User: The target is a helix-turn-helix transcriptional regulator from Azospirillum.

Target sequence: MEAEVVTNDDLDRFAYEVGIRLEAARMTLGFRPAEMCELMGCARNTYTQYIRGDSQIASYRLRPIVTRGIPSDYLLFGIKAAVPAHLLETLEANEIQARIDRETPTNKGRRG

Starting minibinder: SEEEDEEAERYIKDFRILAPNWERQEPYLRAAYRALNDSSGGDDSDGDDEAAEARRREIAENMAWWLEEFRRHRERFEELMERRRRRS

This is the structural model for those sequences.
């Protein structure tokens, strides 16, 4: 396979999108971040790196999520056709929320 | 449809990103899997080894699952590449 130069920007975009979909999957399945870490067999700091796109997830860690109904087609490639119908609407809503959470600056001002 | 074509092109792009990384790492993952299986066969201790053995088995099952999953994604990629060629 020769032809295309894969840039750091290409890799960053891929990891970013996978991270968003991973968080969407967590929210859809009803897990807290600590529970996801336990399921995936990773440390909390490692999970944080995955969902922020700072580190590319080792794909074999996705199995516990896939066996619960969120296919790797979605997680890795954003393909929604493979998502079970009963999860799709919720997953799409959670994807939007995960993207908002990721792109919203932390509130640094005074708090009431 | 136009949305399906966009999804196919994104899949092709993303697979091209994923495949080299996985192909580079697969031999090391297979070697790690084999080493875990070999060491579990030679253990002398029982207590802590039950947890370690469960962890090794889980890793092995996840790796076997992923090898099959990756094969499926490669087949999909090849289908989409063929369709792209027929389109042009």
């Amino acid at each position: 396979m020769e032809a295309e130069v894969v840039t750091n920007d290409d890799l960053d975009r891929f990891a970013y999108e996978v991270g968003i979909r991973l968080e969407a999957a967590r929210m859809t399945l009803g897990f807290r971040p600590a529970e996801m870490c336990e399921l995936m067999g990773c440390a909390r700091n490692t999970y944080t790196q995955y969902i922020r796109g700072d580190s590319q997830i080792a794909s074999y860690r996705l199995r516990p999520i896939v066996t619960r109904g969120i296919p790797s087609d979605y997680l890795l490639f954003g393909i929604k056709a493979a998502v079970p119908a009963h999860l799709l609407e919720t997953l799409e809503a959670n994807e939007i929320q995960a993207r908002i959470d990721r792109e919203t600056p932390t509130n640094k001002g005074r708090r009431g | 449809s136009e949305e399906e074509d966009e999804e196919a092109e994104r899949y092709i792009k993303d697979f091209r990103i994923l495949a080299p990384n996985w192909e580079r790492q697969e031999p090391y993952l297979r070697a790690a899997y084999r080493a875990l299986n070999d060491s579990s066969g030679g253990d002398d201790s029982d207590g802590d080894d039950e947890a370690a053995e469960a962890r090794r088995r889980e890793i092995a099952e996840n790796m076997a699952w992923w090898l099959e999953e990756f094969r499926r994604h490669r087949e999909r990629f090849e289908e989409l590449m063929e369709r792209r060629r027929r389109r042009s």

Advisor: Every structure and binding outcome here is computed rather than measured.

User: Is W65M expected to keep, gain or lose binding?

Advisor: It is predicted to lose binding. In the binder's second helix, W65 lies against target Y60, L62, R63 and V66. Methionine reaches target T67 but gives up the first two, suggesting that this patch needs a broad ring. The starting design remains the incumbent.

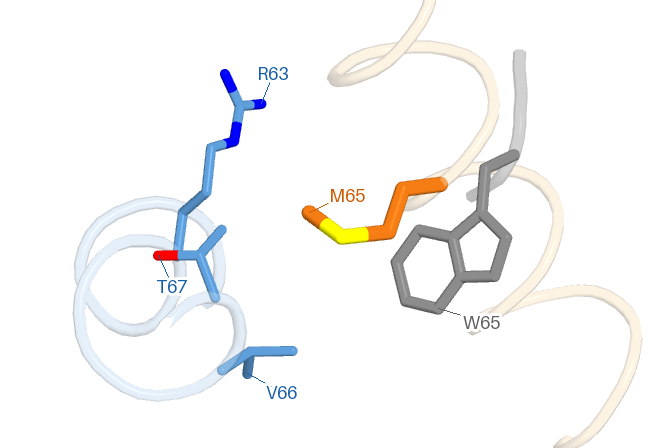
W65M by target R63, V66 and T67, with the old binder overlaid on the new pose (old side chain gray, new orange, target blue). Throughout, dashed lines are the polar contacts of just the one model drawn; the text counts only contacts that most of the models share.

User: Is F15E harmful or helpful?

Advisor: Very harmful, the prediction says. Both side chains touch target F77 from the first helix, but glutamate probably pays heavily for putting a charge against that nonpolar ring.

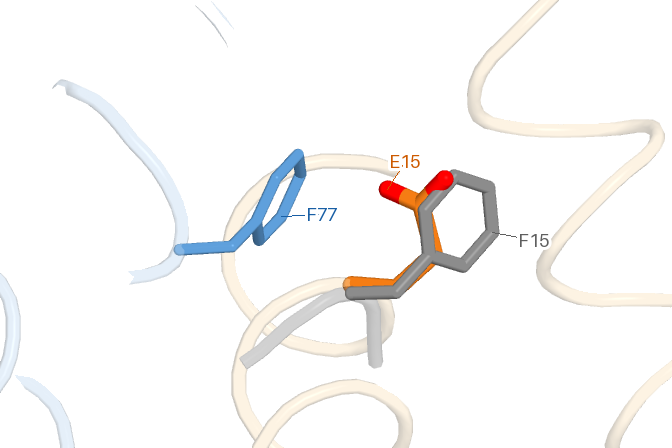
F15E beside target F77.

User: Does E69Q leave binding intact?

Advisor: Yes, predicted binding is essentially untouched. Glutamine keeps the hydrogen bond to target S72 and removes a like charge near target D73. Binder E9 now approaches target E4, perhaps offsetting that relief. The incumbent stays.

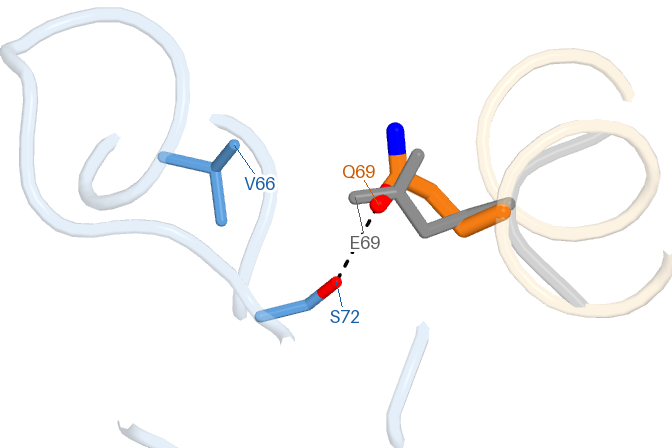
E69Q with target V66 and S72.

User: Which way does D14H/F15L/L18M/E61D shift affinity?

Advisor: Sharply downward, as modelled. Binder positions 14, 15 and 18 still meet target F77, but histidine loses target F14, and the shorter D61 loses the salt bridge to target R63. This round cannot apportion the blame.

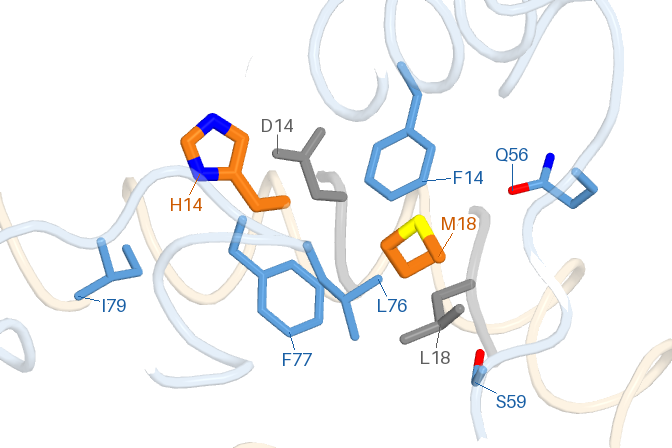
L18M and D14H near target F14, L76 and F77.

User: Should E7D/N62Y/W65M keep, gain or lose binding?

Advisor: A large loss is expected. Binder Y62 lacks asparagine's hydrogen bond to target R63, and M65 retains only target V66 from tryptophan's patch. Both losses plausibly matter, whereas position 7 has no stable contact either way.

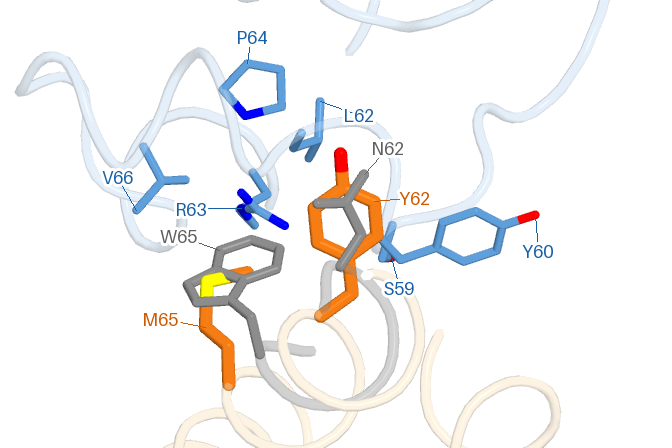
W65M and N62Y with target Y60, R63 and V66.

User: Does W22F harm or help?

Advisor: It is predicted to help, and becomes the incumbent. Neither ring at this first-helix position touches the target consistently, so contacts do not explain the gain.

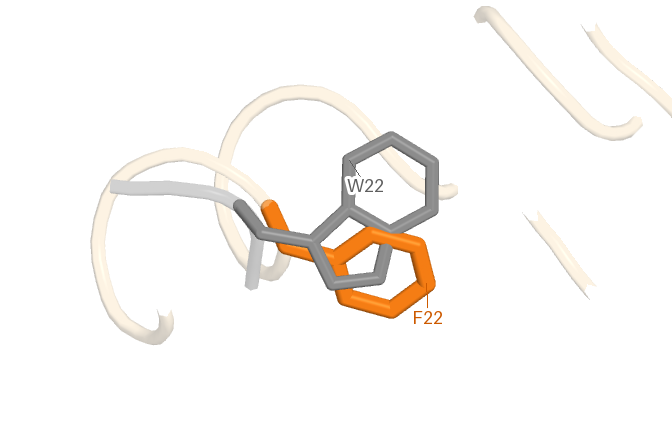
W22F, with no target residue near enough to draw.

User: Does binding survive W66A?

Advisor: Yes, it is computed to be about the same, so the incumbent stays. Alanine keeps target S59 and Y60 but loses target L76. Binder L18 picks that up, while binder N21 and F22 gain contacts, possibly compensating for the missing ring.

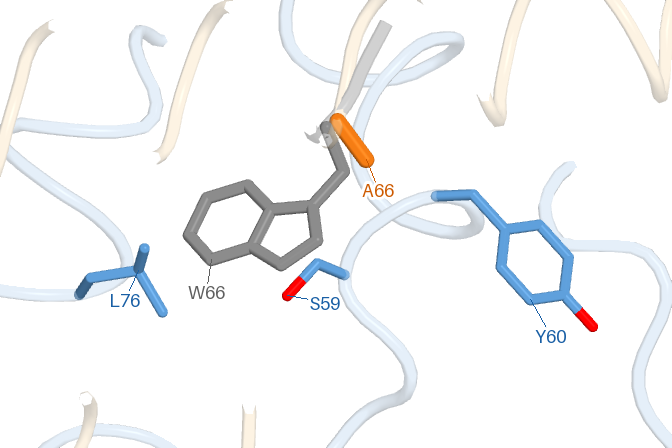
W66A with target S59, Y60 and L76.

User: Predict how E61S shifts affinity.

Advisor: In neither direction; expected affinity is about level. In this incumbent, E61 only grazes target R63, as does serine, so there seems little to lose. E61 is retained.

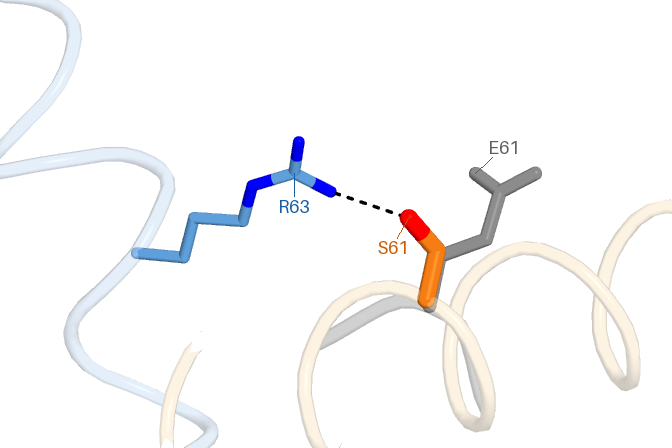
E61S beside target R63.

User: Would D14G/L18F/F77A keep, gain or lose binding?

Advisor: It is predicted to gain, and all three substitutions carry forward. Binder L18 touched only target F77, whereas F18 spans target F14, L76 and F77. Glycine largely withdraws binder position 14 from that hydrophobic patch, perhaps making room for the ring while removing a charge. The binder's own position 77 has no lasting contact, and no substitution is tested alone.

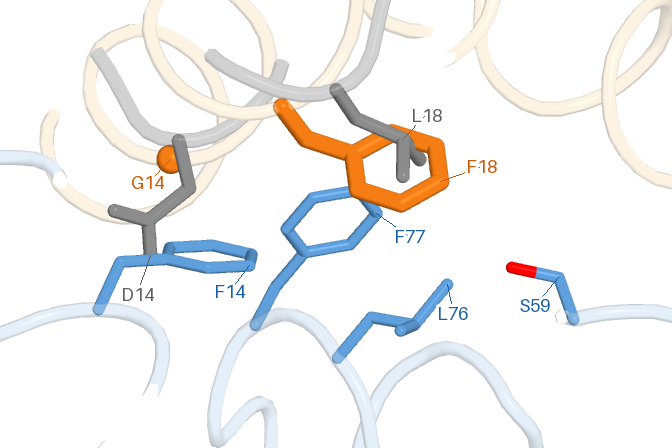
L18F and D14G with target F14, S59, L76 and F77.

User: Is G14D/I17L/N62L/E69Y harmful or helpful?

Advisor: Severely harmful, by prediction. In the incumbent, I17 rests on target V6, D10, L11 and F14, while binder N62 and E69 hydrogen-bond to target R63 and S72. The variant cannot be placed reliably, so its contacts offer no explanation.

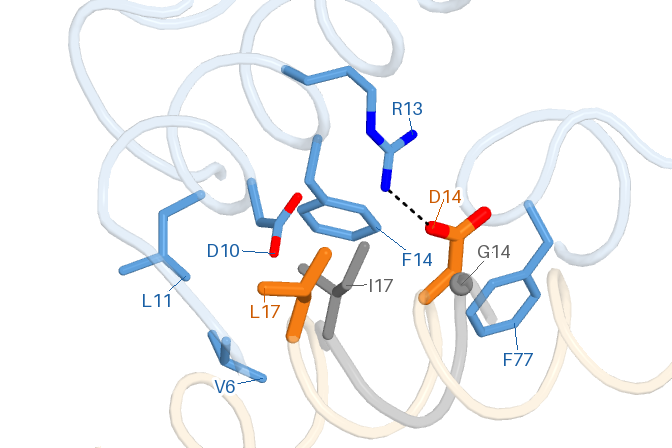
I17L and G14D with target V6, L11, F14 and F77.

User: Does E7D/Q25D/M63I/W66A leave binding intact?

Advisor: Yes, and predicted binding improves, making this the incumbent. Binder D7 keeps target I79 but loses a hydrogen bond to the target A81 backbone. Binder A66 retains only target Y60, from which I63 retreats, and position 25 still has no steady partner. Elsewhere, binder R10 gains target F77 and binder Y11 hydrogen-bonds to target D73, so the benefit may be indirect.

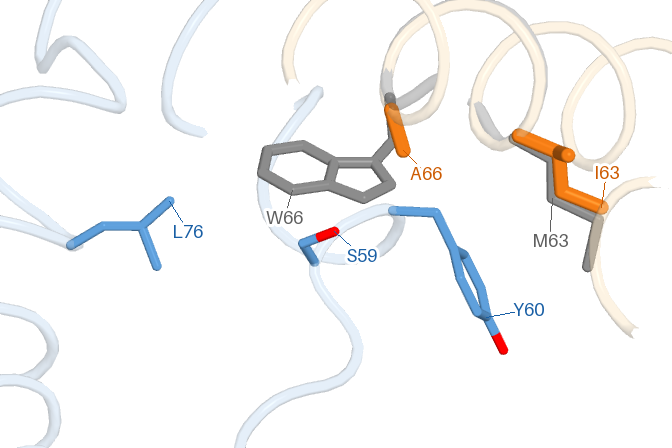
W66A and M63I with target S59, Y60 and L76.

User: In which direction does N62D move affinity?

Advisor: Neither, as modelled. Aspartate still sits against target Y60 and R63, trading a hydrogen bond to the arginine for a salt bridge. The cost of stripping water from a charge may cancel the attraction. The incumbent keeps N62.

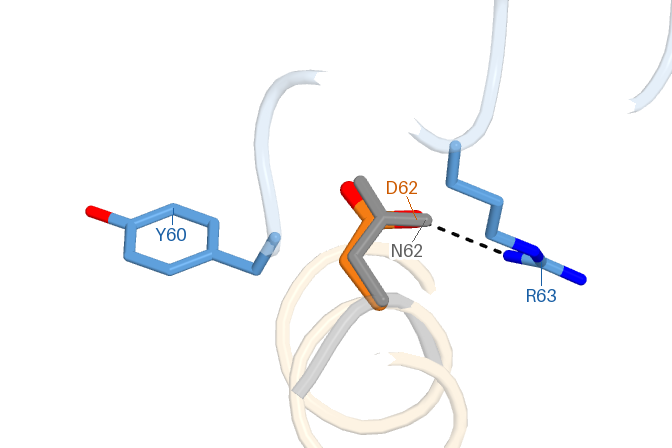
N62D with target Y60 and R63.

User: Is F15I/R16N/H73V expected to keep, gain or lose binding?

Advisor: It is expected to lose heavily. Binder I15 scarcely reaches target F77, which phenylalanine lay against. Binder V73 still touches that ring but cannot make histidine's hydrogen bonds to target S72 and D73. Either change could be costly, while position 16 stays peripheral.

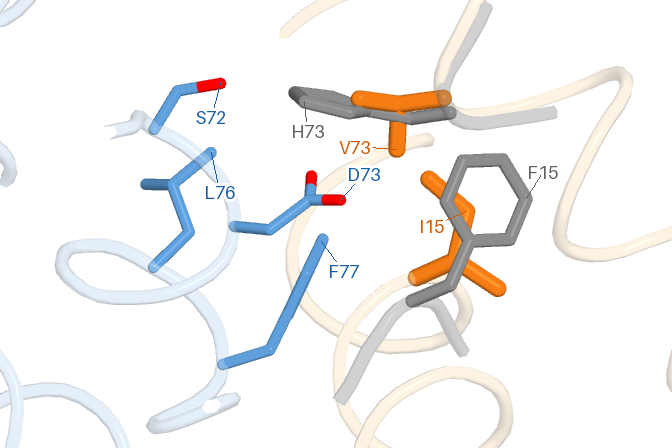
H73V and F15I with target S72, D73 and F77.

User: Is Y11Q/R16P/R72Y harmful or helpful?

Advisor: Very harmful in the prediction, and the pose shifts. Binder Q11 loses tyrosine's hold on target D73, F77 and I79. Binder Y72 replaces the salt bridge to target D73 with a hydrogen bond and loses target S72. Position 16 had little contact to lose, but proline may distort the first helix.

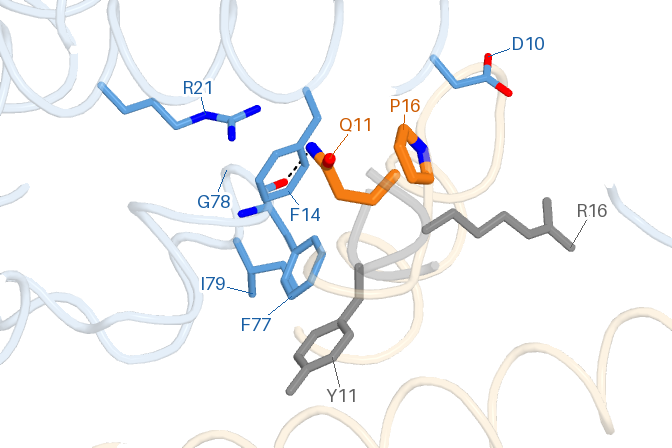
Y11Q and R16P with target F14, F77 and I79, the old binder overlaid on the new pose.

User: Does D7Y/R10M/F18P leave binding intact?

Advisor: No, it impairs predicted binding. Binder P18 keeps target F14 but gives up target S59, L76 and F77, and may strain the helix. Binder M10 loses target F77 and G78, while Y7 still meets target I79. Thinner coverage of the hydrophobic patch is a plausible cause.

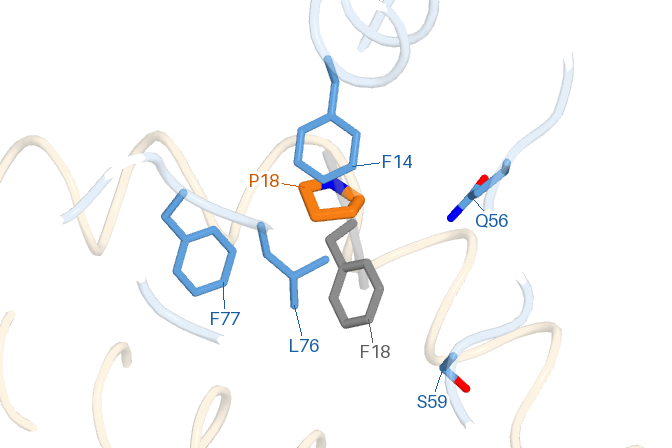
F18P with target F14, S59, L76 and F77.

User: Predict the shift in affinity for R10W/Y11F/K13R/W65F.

Advisor: Downward; computed affinity drops. Without its hydroxyl, binder position 11 loses the hydrogen bond to target D73, and the smaller F65 misses target Y60 and S72. Binder W10 trades its packing for a hydrogen bond to the target F77 backbone, and binder R13 gains a salt bridge to target D10, apparently too little compensation.

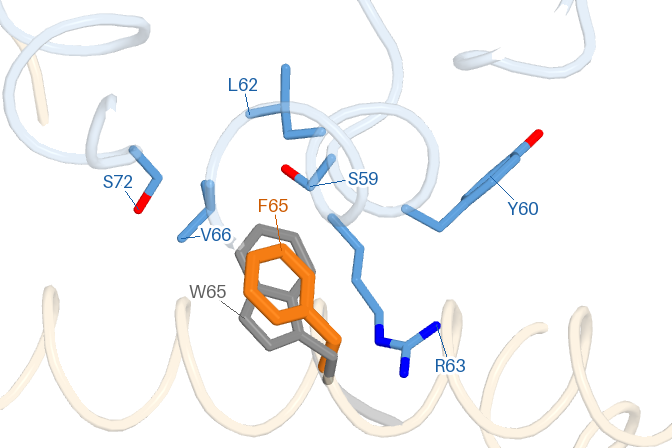
W65F with target Y60, L62, R63, V66 and S72.

User: Should R16Y/W65F/A66I keep, gain or lose binding?

Advisor: A loss is predicted. Binder F65 again misses target Y60 and S72, and binder I66 moves from target Y60 to S59. Binder Y16 gains packing against target E4, but binder Y11 loses target D73. This round fits a preference for tryptophan at 65 without isolating it.

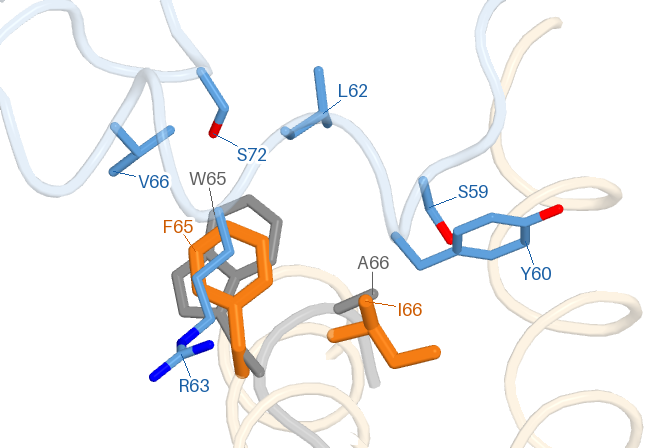
W65F and A66I with target S59, Y60, R63 and V66.

User: Does Y11P/G14D/R16A/E61N harm or help?

Advisor: It is predicted to harm. Binder P11 abandons target D73, F77 and I79, and may disturb the helix. Binder D14 returns a charge to the rings of target F14 and F77, while N61 loses the salt bridge this incumbent makes with target R63. Binder A16 now touches target E4, seemingly without making up the difference.

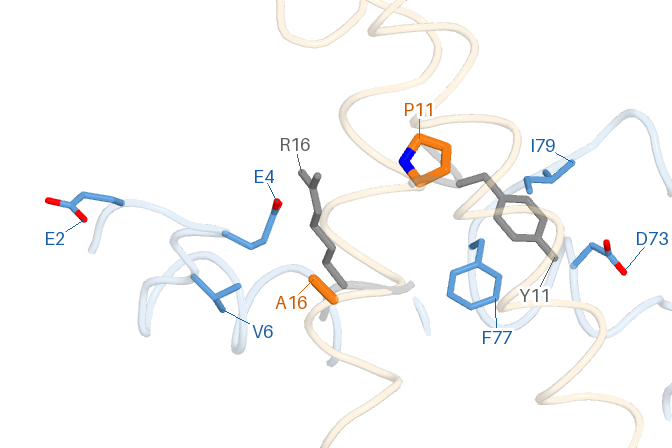
Y11P and R16A with target E4, D73, F77 and I79.

User: Which design is best overall?

Advisor: The incumbent carrying E7D/D14G/L18F/W22F/Q25D/M63I/W66A/F77A. It is predicted to bind far better than the start, with a confidently modelled interface.

Its sequence: SEEEDEDAERYIKGFRIFAPNFERDEPYLRAAYRALNDSSGGDDSDGDDEAAEARRREIAENIAWALEEFRRHRERAEELMERRRRRS

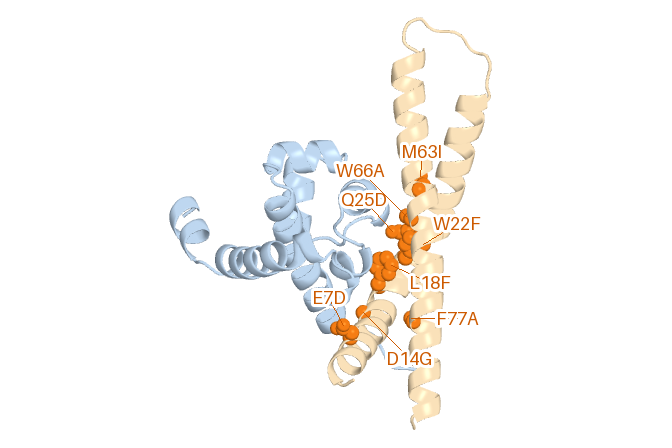
The final complex, target pale blue and binder pale orange, with side chains that differ from the start as orange spheres.

User: What does this target want from a binder?

Advisor: On the first helix, the predictions favor aromatic Y11, F15 and F18 over the hydrophobic surface of target F14, L76, F77 and I79, with the tyrosine hydroxyl reaching target D73. Nonpolar I17 covers target V6 and L11. Glycine at binder position 14 appears suitable, though it is never tested alone, and F22 helps for reasons the contacts leave open.

On the second helix, they favor the broad ring of W65 across target Y60, L62, R63 and V66. Binder position 62 takes asparagine or aspartate as a partner for target R63, while polar E69, R72 and H73 engage target S72 and D73. Binder positions 61 and 66 tolerate small side chains.

The predictions most clearly disfavor glutamate at binder position 15 and methionine at 65. Combined substitutions also argue against prolines in the first helix, aliphatic replacements for F15, and removing the hydrogen bonds to target S72 and D73.